# Changing an antibody Fv against an acyl carrier protein

The target, an acyl carrier protein from Streptomyces achromogenes: MNYDDLAGLLVRMFDIDPVDLSPGTTLQQLDLDSLASVELAVACNEQFNTAVEETSFTPEHRLADIVTLLRPTGPSHQPNPRTGQGTKTDTDKQRQRRGR

The starting Fv: VH: EVQLVESGGGLVQPGGSLRLSCAASGFTLSEYAIHWVRQAPGKGLEWVGLIKTSRGILIYDPKFQDRATISADNSKNTAYLQMNSLRAEDTAVYYCARQHRKNIKYWGQGTLVTVSS VL: DIQMTQSPSSLSASVGDRVTITCRASRDINDYLNWYQQKPGKAPKVLIYYTDELEEGVPSRFSGSGSGTDYTLTISSLQPEDFATYYCLQYLNNQYTFGQGTKVEIK

This is the structural model for those sequences.
Amino acid sequence: MNYDDLAGLLVRMFDIDPVDLSPGTTLQQLDLDSLASVELAVACNEQFNTAVEETSFTPEHRLADIVTLLRPTGPSHQPNPRTGQGTKTDTDKQRQRRGR
Amino acid sequence: EVQLVESGGGLVQPGGSLRLSCAASGFTLSEYAIHWVRQAPGKGLEWVGLIKTSRGILIYDPKFQDRATISADNSKNTAYLQMNSLRAEDTAVYYCARQHRKNIKYWGQGTLVTVSS
Amino acid sequence: DIQMTQSPSSLSASVGDRVTITCRASRDINDYLNWYQQKPGKAPKVLIYYTDELEEGVPSRFSGSGSGTDYTLTISSLQPEDFATYYCLQYLNNQYTFGQGTKVEIK
Repeated sequence: MNYDDLAGLLVRMFDIDPVDLSPGTTLQQLDLDSLASVELAVACNEQFNTAVEETSFTPEHRLADIVTLLRPTGPSHQPNPRTGQGTKTDTDKQRQRRGR
Repeated sequence: EVQLVESGGGLVQPGGSLRLSCAASGFTLSEYAIHWVRQAPGKGLEWVGLIKTSRGILIYDPKFQDRATISADNSKNTAYLQMNSLRAEDTAVYYCARQHRKNIKYWGQGTLVTVSS
Repeated sequence: DIQMTQSPSSLSASVGDRVTITCRASRDINDYLNWYQQKPGKAPKVLIYYTDELEEGVPSRFSGSGSGTDYTLTISSLQPEDFATYYCLQYLNNQYTFGQGTKVEIK
């Protein structure tokens, strides 16, 4: 997964103004609190098949730092399929209807 | 109630400069991204750049970066586009527009700049 | 640089026709795509944002779809007020690129 994938997830989850997103933007600058940061980590694990600890994100993390934290550590490392899978087969990217 | 009004267009000589204004009302300009977009007569839309002062964001399309300056005066609730070294191909209607969430939603009516040699 | 190719450049249609306009990006733009309508002498008006979200007050005959590099605006039953020029806009990573436009004309 890359920065563009993370940025797209943020826009879908939190209705963030895309103008505010850059690799150098921090979670604090996006006004994401600790609950939102946990929700983001859970969503990243589900959408990108990663296994980051759900409390690993801090307000000072830039989006580029989060991309680094989500990088796989080895070729065979997968989260538990039951936990890390919250997905259908083929394309798990779903178009979200965004109200706010 | 949200309104944007461009001004400062007109006839300019090639090589000249001009400064366009985008007066905002019904909202606090510094809290939103303000885009500049232009359209040559009979042609398509072309993005020039944006400013969002509350986040310190200032971005240009690379083709304009060496001769355009976008700025804002928050006390006047107004954004500006300065263009230098004007050419005939810079003849266009210039719009300012305000971001709303995922879209460039609120547009001014535009101001015409004519660069005539 | 992300390039946008919009097609067709123009089309002629009758009231009641189904109209389809497409935009293709030079790379995956992660659904960062809006559709605008412009009538002569007027500023553009947003119809669809973020690929498929309908702007307030826009009639439901307008819809957007697509993913990756290929995106579509559909007008299910063309009305007299829909004769206009349509533009897509991609905005991935604060890089903004309009398509060249599609003029929809009376047949």

The site is largely helical and acidic. The target's Val11, Pro18 and Val19 form a small hydrophobic patch, with Asp15, Asp17 and Asp20 facing basic VH side chains and Asp4 facing VL. Binder residues are marked VH or VL, and numbering is sequential along each chain.

All structures and outcomes here are computed, not measured in the lab. Each trial modifies the best design so far, called the reference.

Trial 1. The way I see it, VH I57V/K102G with VL Y49L is a loss for predicted binding. In the reference, VH Ile57 rests against target Val19, while VH Lys102 covers target Val11 and Pro18 and pairs with Asp15. VL Tyr49, in the framework, has no stable contact. Removing the lysine is a plausible cost, but the variant cannot be placed reliably and no change is isolated.

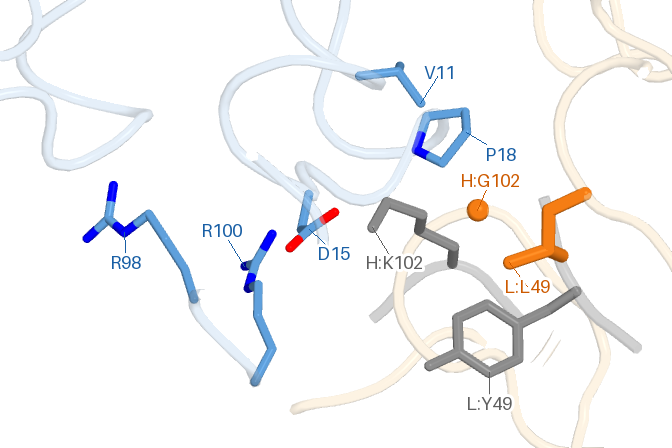
VH K102G and VL Y49L, old side chains gray and new orange, with target Val11, Asp15, Pro18, Arg98 and Arg100 in blue. Here and below, any dashes link polar atoms that lie close in one sampled model; only those that persist from model to model count as bonds in the text.

Trial 2. The VL D52N/Y91W/N94T variant is one to drop, predicted to bind far worse. Beforehand, VL Asp52 only grazes target Gln96, whereas in CDR-L3, VL Tyr91 meets target Pro18 and VL Asn94 holds target Val19. Disturbing that loop may be the trouble, though the new pose is too uncertain to tell.

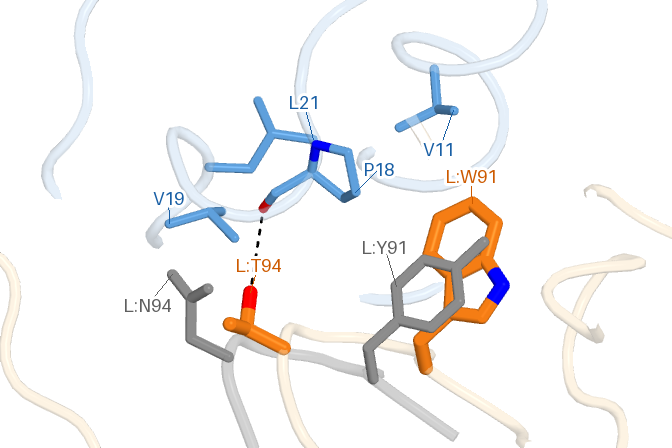
VL Y91W/N94T with target Val11, Pro18, Val19 and Leu21.

Trial 3. Predicted binding after VH I57F is weaker. The CDR-H2 isoleucine lies against target Val19, and phenylalanine yields no dependable pose. Both are hydrophobic, so the ring's size or shape probably suits this spot poorly.

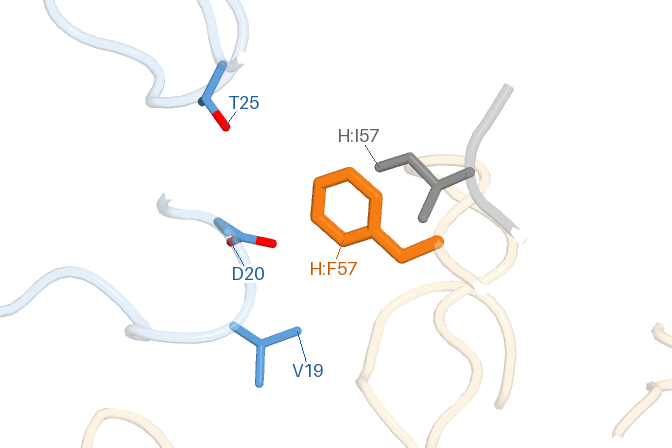
VH I57F with target Val19, Asp20 and Thr25.

Trial 4. Against the reference, VH Q99N/R101K with VL N30R is computed to bind better and is carried forward. In CDR-H3, VH Asn99 trades packing on target Val19 for a hydrogen bond to Asp17, and VH Lys101 keeps the salt bridge to target Asp15. In CDR-L1, VL Arg30 replaces a hydrogen bond to the backbone of target Asp4 with packing there and a salt bridge to Asp5. The pose shifts, and VH Lys52 loses its bridge to target Asp17. The new contacts suit an acidic surface, but no single change can take the credit.

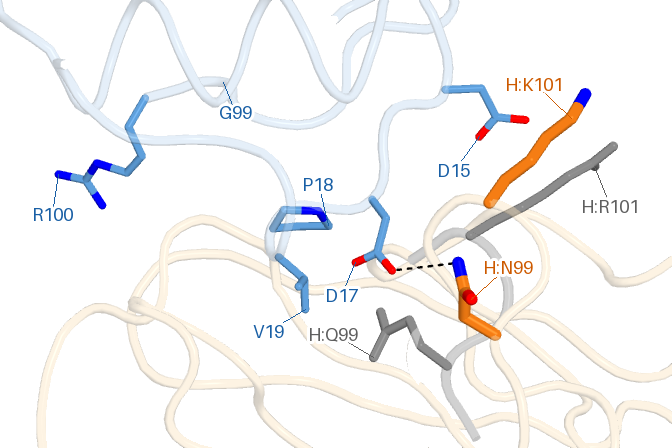
VH Q99N/R101K with target Asp15, Asp17, Pro18 and Val19.

Trial 5. Here is the call for VL R30H: predicted binding is down. Histidine still touches target Asp4 but, being shorter and mostly neutral, forms no salt bridge to Asp5. That loss seems to outweigh a bridge gained between VL Arg27 and target Asp4.

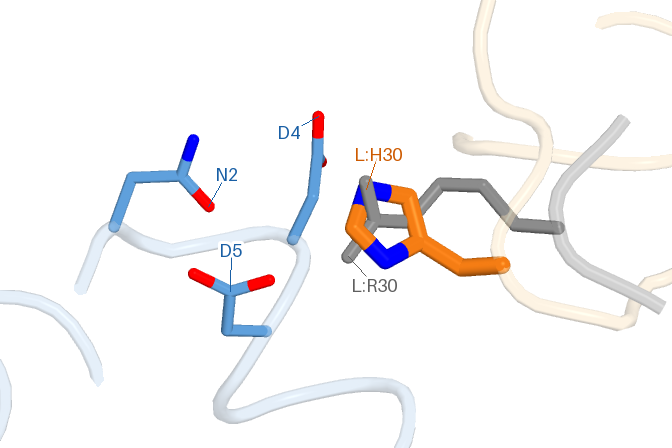
VL R30H with target Asn2, Asp4 and Asp5.

Trial 6. With VH H100E in place, the binder is predicted to outbind the reference, and replaces it. Neither side chain at this CDR-H3 position contacts the target consistently. The pose moves, parting VL Tyr50 from target Arg12 and VL Tyr91 from target Pro18. These contacts do not explain the gain.

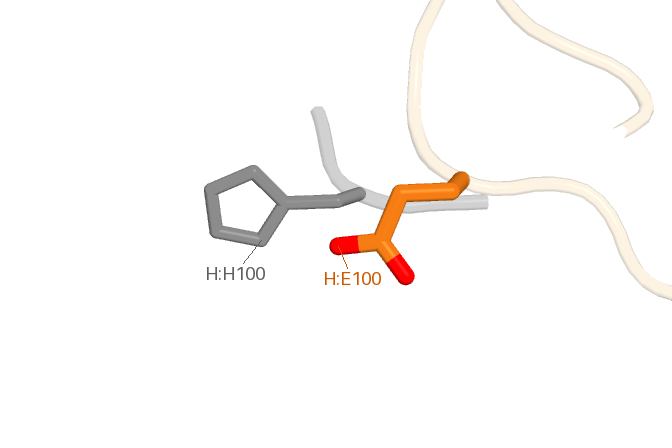
VH H100E, with no target residue near enough to draw.

Trial 7. As I read it, VL R30Y is a non-event for predicted binding, so arginine stays. Tyrosine lies against target Asp4 and Asp5, exchanging the Asp5 salt bridge for a hydrogen bond, and VL Tyr91 regains target Pro18. Taken with the histidine result, this suggests that a polar contact to target Asp5 matters more than positive charge itself.

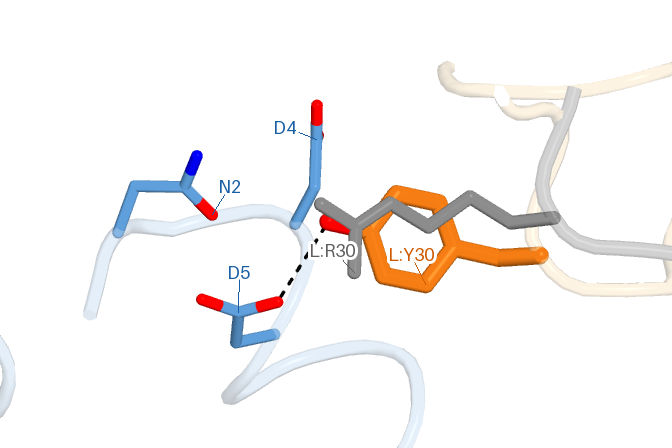
VL R30Y with target Asn2, Asp4 and Asp5.

Trial 8. The VL D52H variant brings no clear gain or loss in modelled binding and is set aside. The CDR-L2 aspartate only brushes target Arg98, and histidine finds no lasting partner. Although the pose shifts, the position looks peripheral.

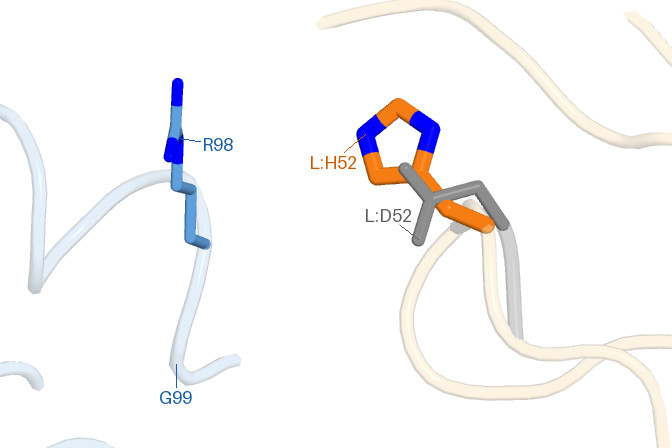
VL D52H with target Arg98 and Gly99.

Trial 9. Binding after VL N94G is predicted to be far weaker. Asparagine both sits against target Val19 and hydrogen-bonds to its backbone, while the glycine variant has no trustworthy pose. Removing the side chain probably gives up that grip and may also loosen CDR-L3.

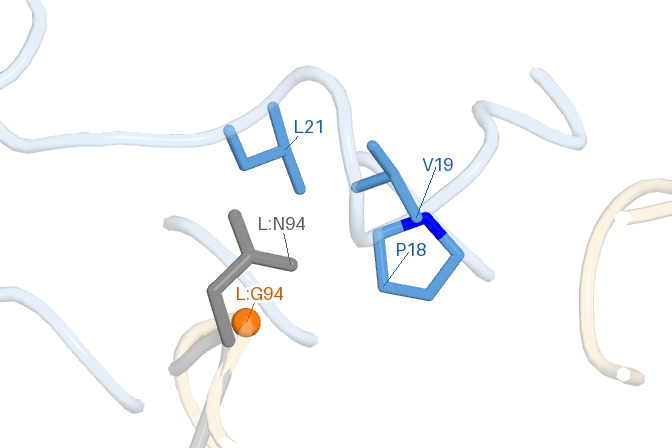
VL N94G laid onto the earlier design's pose, with target Pro18, Val19 and Leu21.

Trial 10. Compared with the reference, VL Y32F comes out better in predicted binding and is kept. Without its hydroxyl, this CDR-L1 ring packs against target Gly8 and Val11 instead of Pro18. Elsewhere, VH Leu50 gains contact with target Val19, VH Lys52 recovers its bridge to target Asp17, and VL Arg30 hydrogen-bonds to target Asn2. The less polar ring plausibly settles better on this nonpolar stretch of helix.

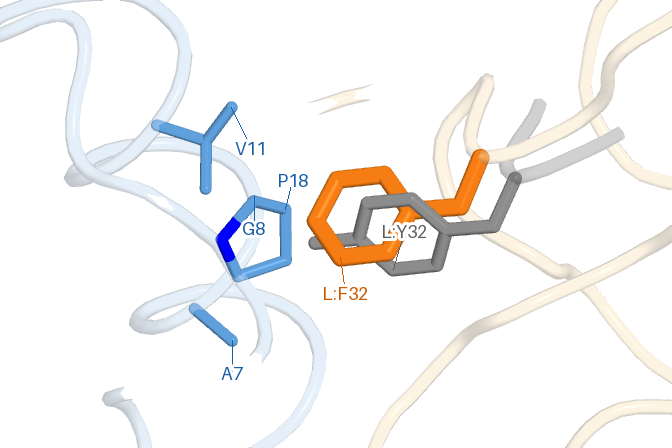
VL Y32F with target Ala7, Gly8, Val11 and Pro18.

Trial 11. The call for VH I57F with VL F32W/Y50R is that predicted binding is sharply down. VH Phe57 meets target Asp20 instead of Val19, and VL Trp32 leaves target Gly8 to span Ala7, Val11 and Pro18. In CDR-L2, VL Arg50 gives up target Val11 and brings its positive charge beside Arg12. In the shifted pose, VH Lys52 loses target Asp17, and VH Lys102 loses its hydrophobic packing. Repulsion and bulk may both contribute.

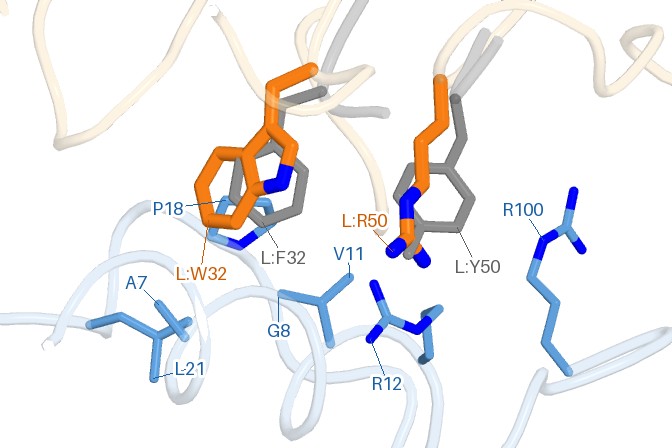
VL F32W/Y50R with target Ala7, Gly8, Val11, Arg12 and Pro18.

Trial 12. With VL N93E in place, the binder is expected to underperform the reference. The CDR-L3 asparagine touches target Tyr3 and hydrogen-bonds to Asp4. Glutamate loses both interactions and sits against that aspartate, where the two negative charges probably repel.

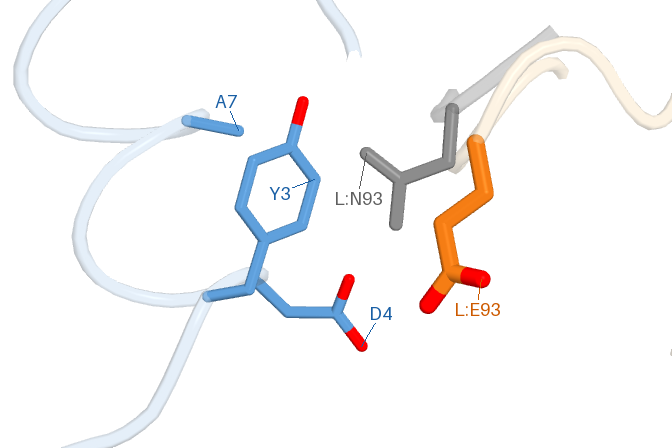
VL N93E with target Tyr3, Asp4 and Ala7.

Trial 13. To my eye, VH R55L with VL R30T/D31F is a large loss for predicted binding. In CDR-H2, VH Leu55 touches target Asp20 and Gln29 but lacks arginine's salt bridge to the first and backbone hydrogen bond to the second. VL Thr30 loses target Asn2, Asp4 and Asp5, while VL Phe31, at a previously unengaged position, meets target Thr87 and Lys88. The pose shifts, and other VH contacts to target Asp17 and Val19 disappear. Stripping two arginines from an acidic interface is a likely cause, though neither change is tested alone.

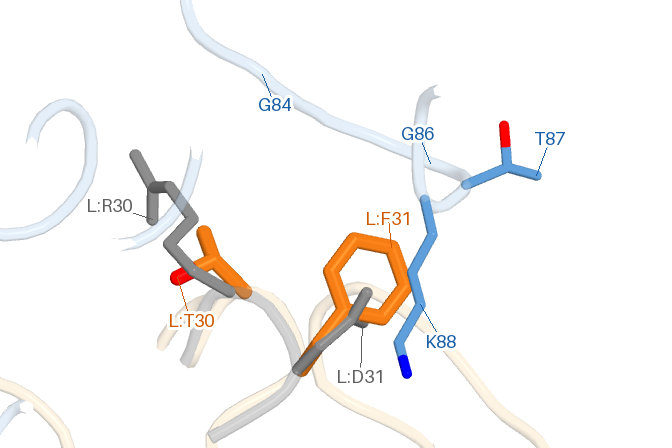
VL R30T/D31F, the old binder laid onto the new pose, with target Gly84, Gly86, Thr87 and Lys88.

Trial 14. The VL D31N/F32W/Y91F variant is predicted to bind worse and is dropped. VL position 31 stays unengaged, and VL Trp32 again exchanges target Gly8 for Ala7 and Pro18 while keeping Val11. As the pose moves, VL Phe91 retains only a glancing contact with target Pro18, and VL Tyr50 loses target Val11. Tryptophan may crowd its neighbours, but its effect is not separated from the others.

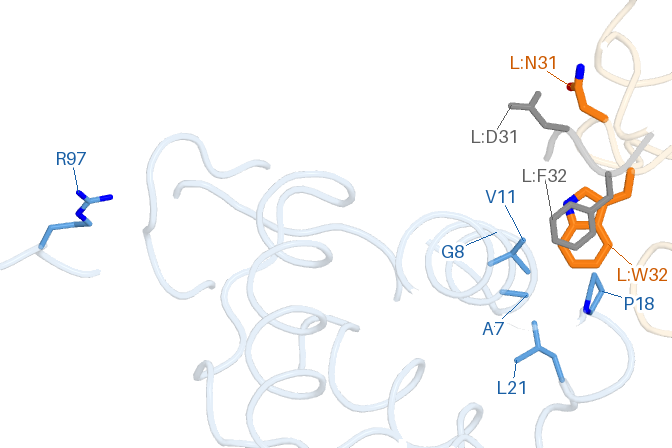
VL D31N/F32W with target Ala7, Gly8, Val11 and Pro18.

Trial 15. Computed binding after VH K52Q is about the same, and lysine stays. Glutamine forfeits the salt bridges from this CDR-H2 position to target Asp17 and Asp20. Packing of VH Leu50 on target Val19 and of VH Lys101 on target Asp15 also goes. The contacts alone would suggest a loss; perhaps these bridges only just repay the cost of taking charges out of water.

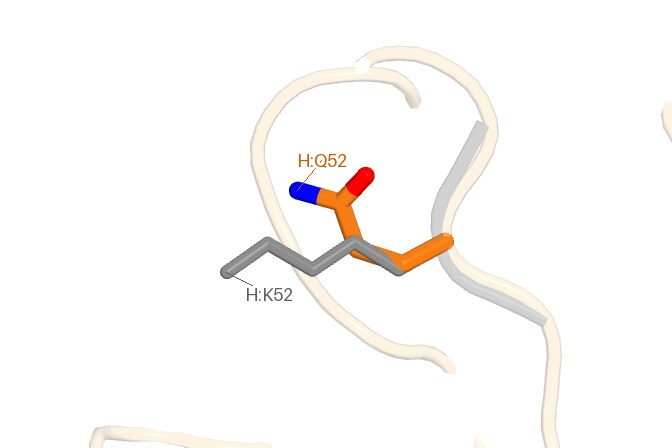
VH K52Q, the old binder laid onto the new pose, with no target residue near enough to draw.

Trial 16. Set against the reference, VH K102R with VL D31E/N94P is predicted to bind far worse. No reliable pose shows whether VH Arg102 keeps lysine's hold on target Val11, Asp15 and Pro18, or whether VL Glu31 finds a partner. VL Pro94 restricts the backbone and cannot donate a hydrogen bond to target Val19. That makes it a suspect, given the glycine result, but the other changes may contribute.

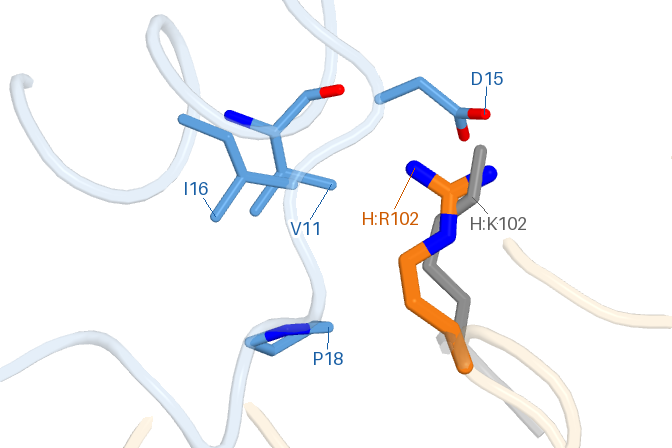
VH K102R laid onto the earlier design's pose, with target Val11, Asp15, Ile16 and Pro18.

Trial 17. For VH K52E/K101L/K102L, the call is that predicted binding is steeply down. The three lysines pair with target Asp15, Asp17 and Asp20 in the reference. The variant docks differently: VH Glu52 hydrogen-bonds to target Ser34, VH Leu101 meets target Val38, and VH Leu102 lies against target Leu35, Val38 and Glu39. Losing so much positive charge probably spoils the match to the acidic site.

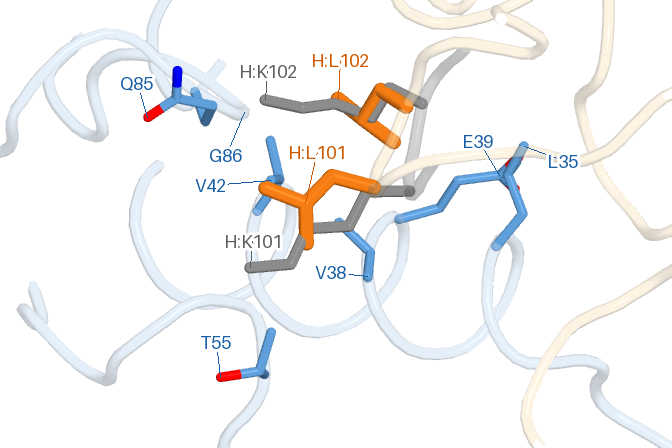
VH K101L/K102L, the old binder laid onto the new pose, with target Leu35, Val38, Glu39 and Val42.

The best design overall is the one from trial 10, carrying VH Q99N/H100E/R101K and VL N30R/Y32F. It is predicted to bind far better than the start, and its interface is modelled with confidence.

Its sequence: VH: EVQLVESGGGLVQPGGSLRLSCAASGFTLSEYAIHWVRQAPGKGLEWVGLIKTSRGILIYDPKFQDRATISADNSKNTAYLQMNSLRAEDTAVYYCARNEKKNIKYWGQGTLVTVSS VL: DIQMTQSPSSLSASVGDRVTITCRASRDIRDFLNWYQQKPGKAPKVLIYYTDELEEGVPSRFSGSGSGTDYTLTISSLQPEDFATYYCLQYLNNQYTFGQGTKVEIK

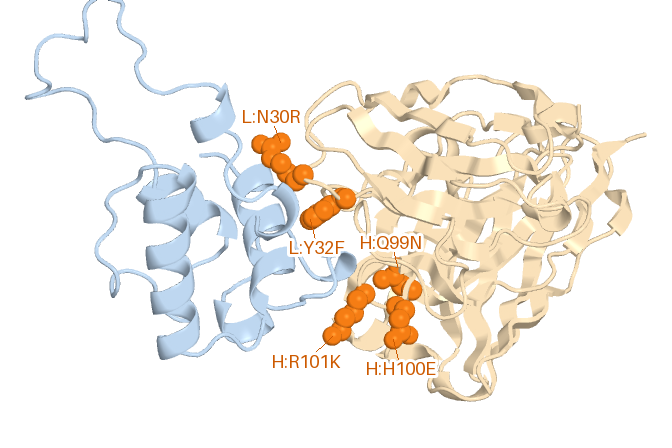
The whole final complex, target pale blue and binder pale orange, with side chains that differ from the start as orange spheres.

On this target, the predictions favor a closely fitted hydrophobic centre. That means isoleucine over phenylalanine at VH 57, against target Val19, and phenylalanine over tyrosine at VL 32, against target Gly8 and Val11. VL Tyr50 and Tyr91 cover target Val11 and Pro18. VL Asn94, which grips target Val19 through both packing and a hydrogen bond, has the strongest support from a single change.

Around that centre, they favor positive charges and hydrogen-bond donors facing the target's aspartates: VH Lys101 and Lys102 at Asp15, VH Asn99 at Asp17, VH Arg55 at Asp20, VL Asn93 at Asp4, and arginine or tyrosine at VL 30 to reach Asp5. The evidence for those VH residues comes only from combined changes. VH 52 tolerates glutamine, and VH Glu100 is favored without an evident contact.

The predictions argue against like charges beside target Asp4 or Arg12, replacing VL Asn94, and removing several basic side chains at once. More tentatively, they also disfavor tryptophan at VL 32 or VL 91.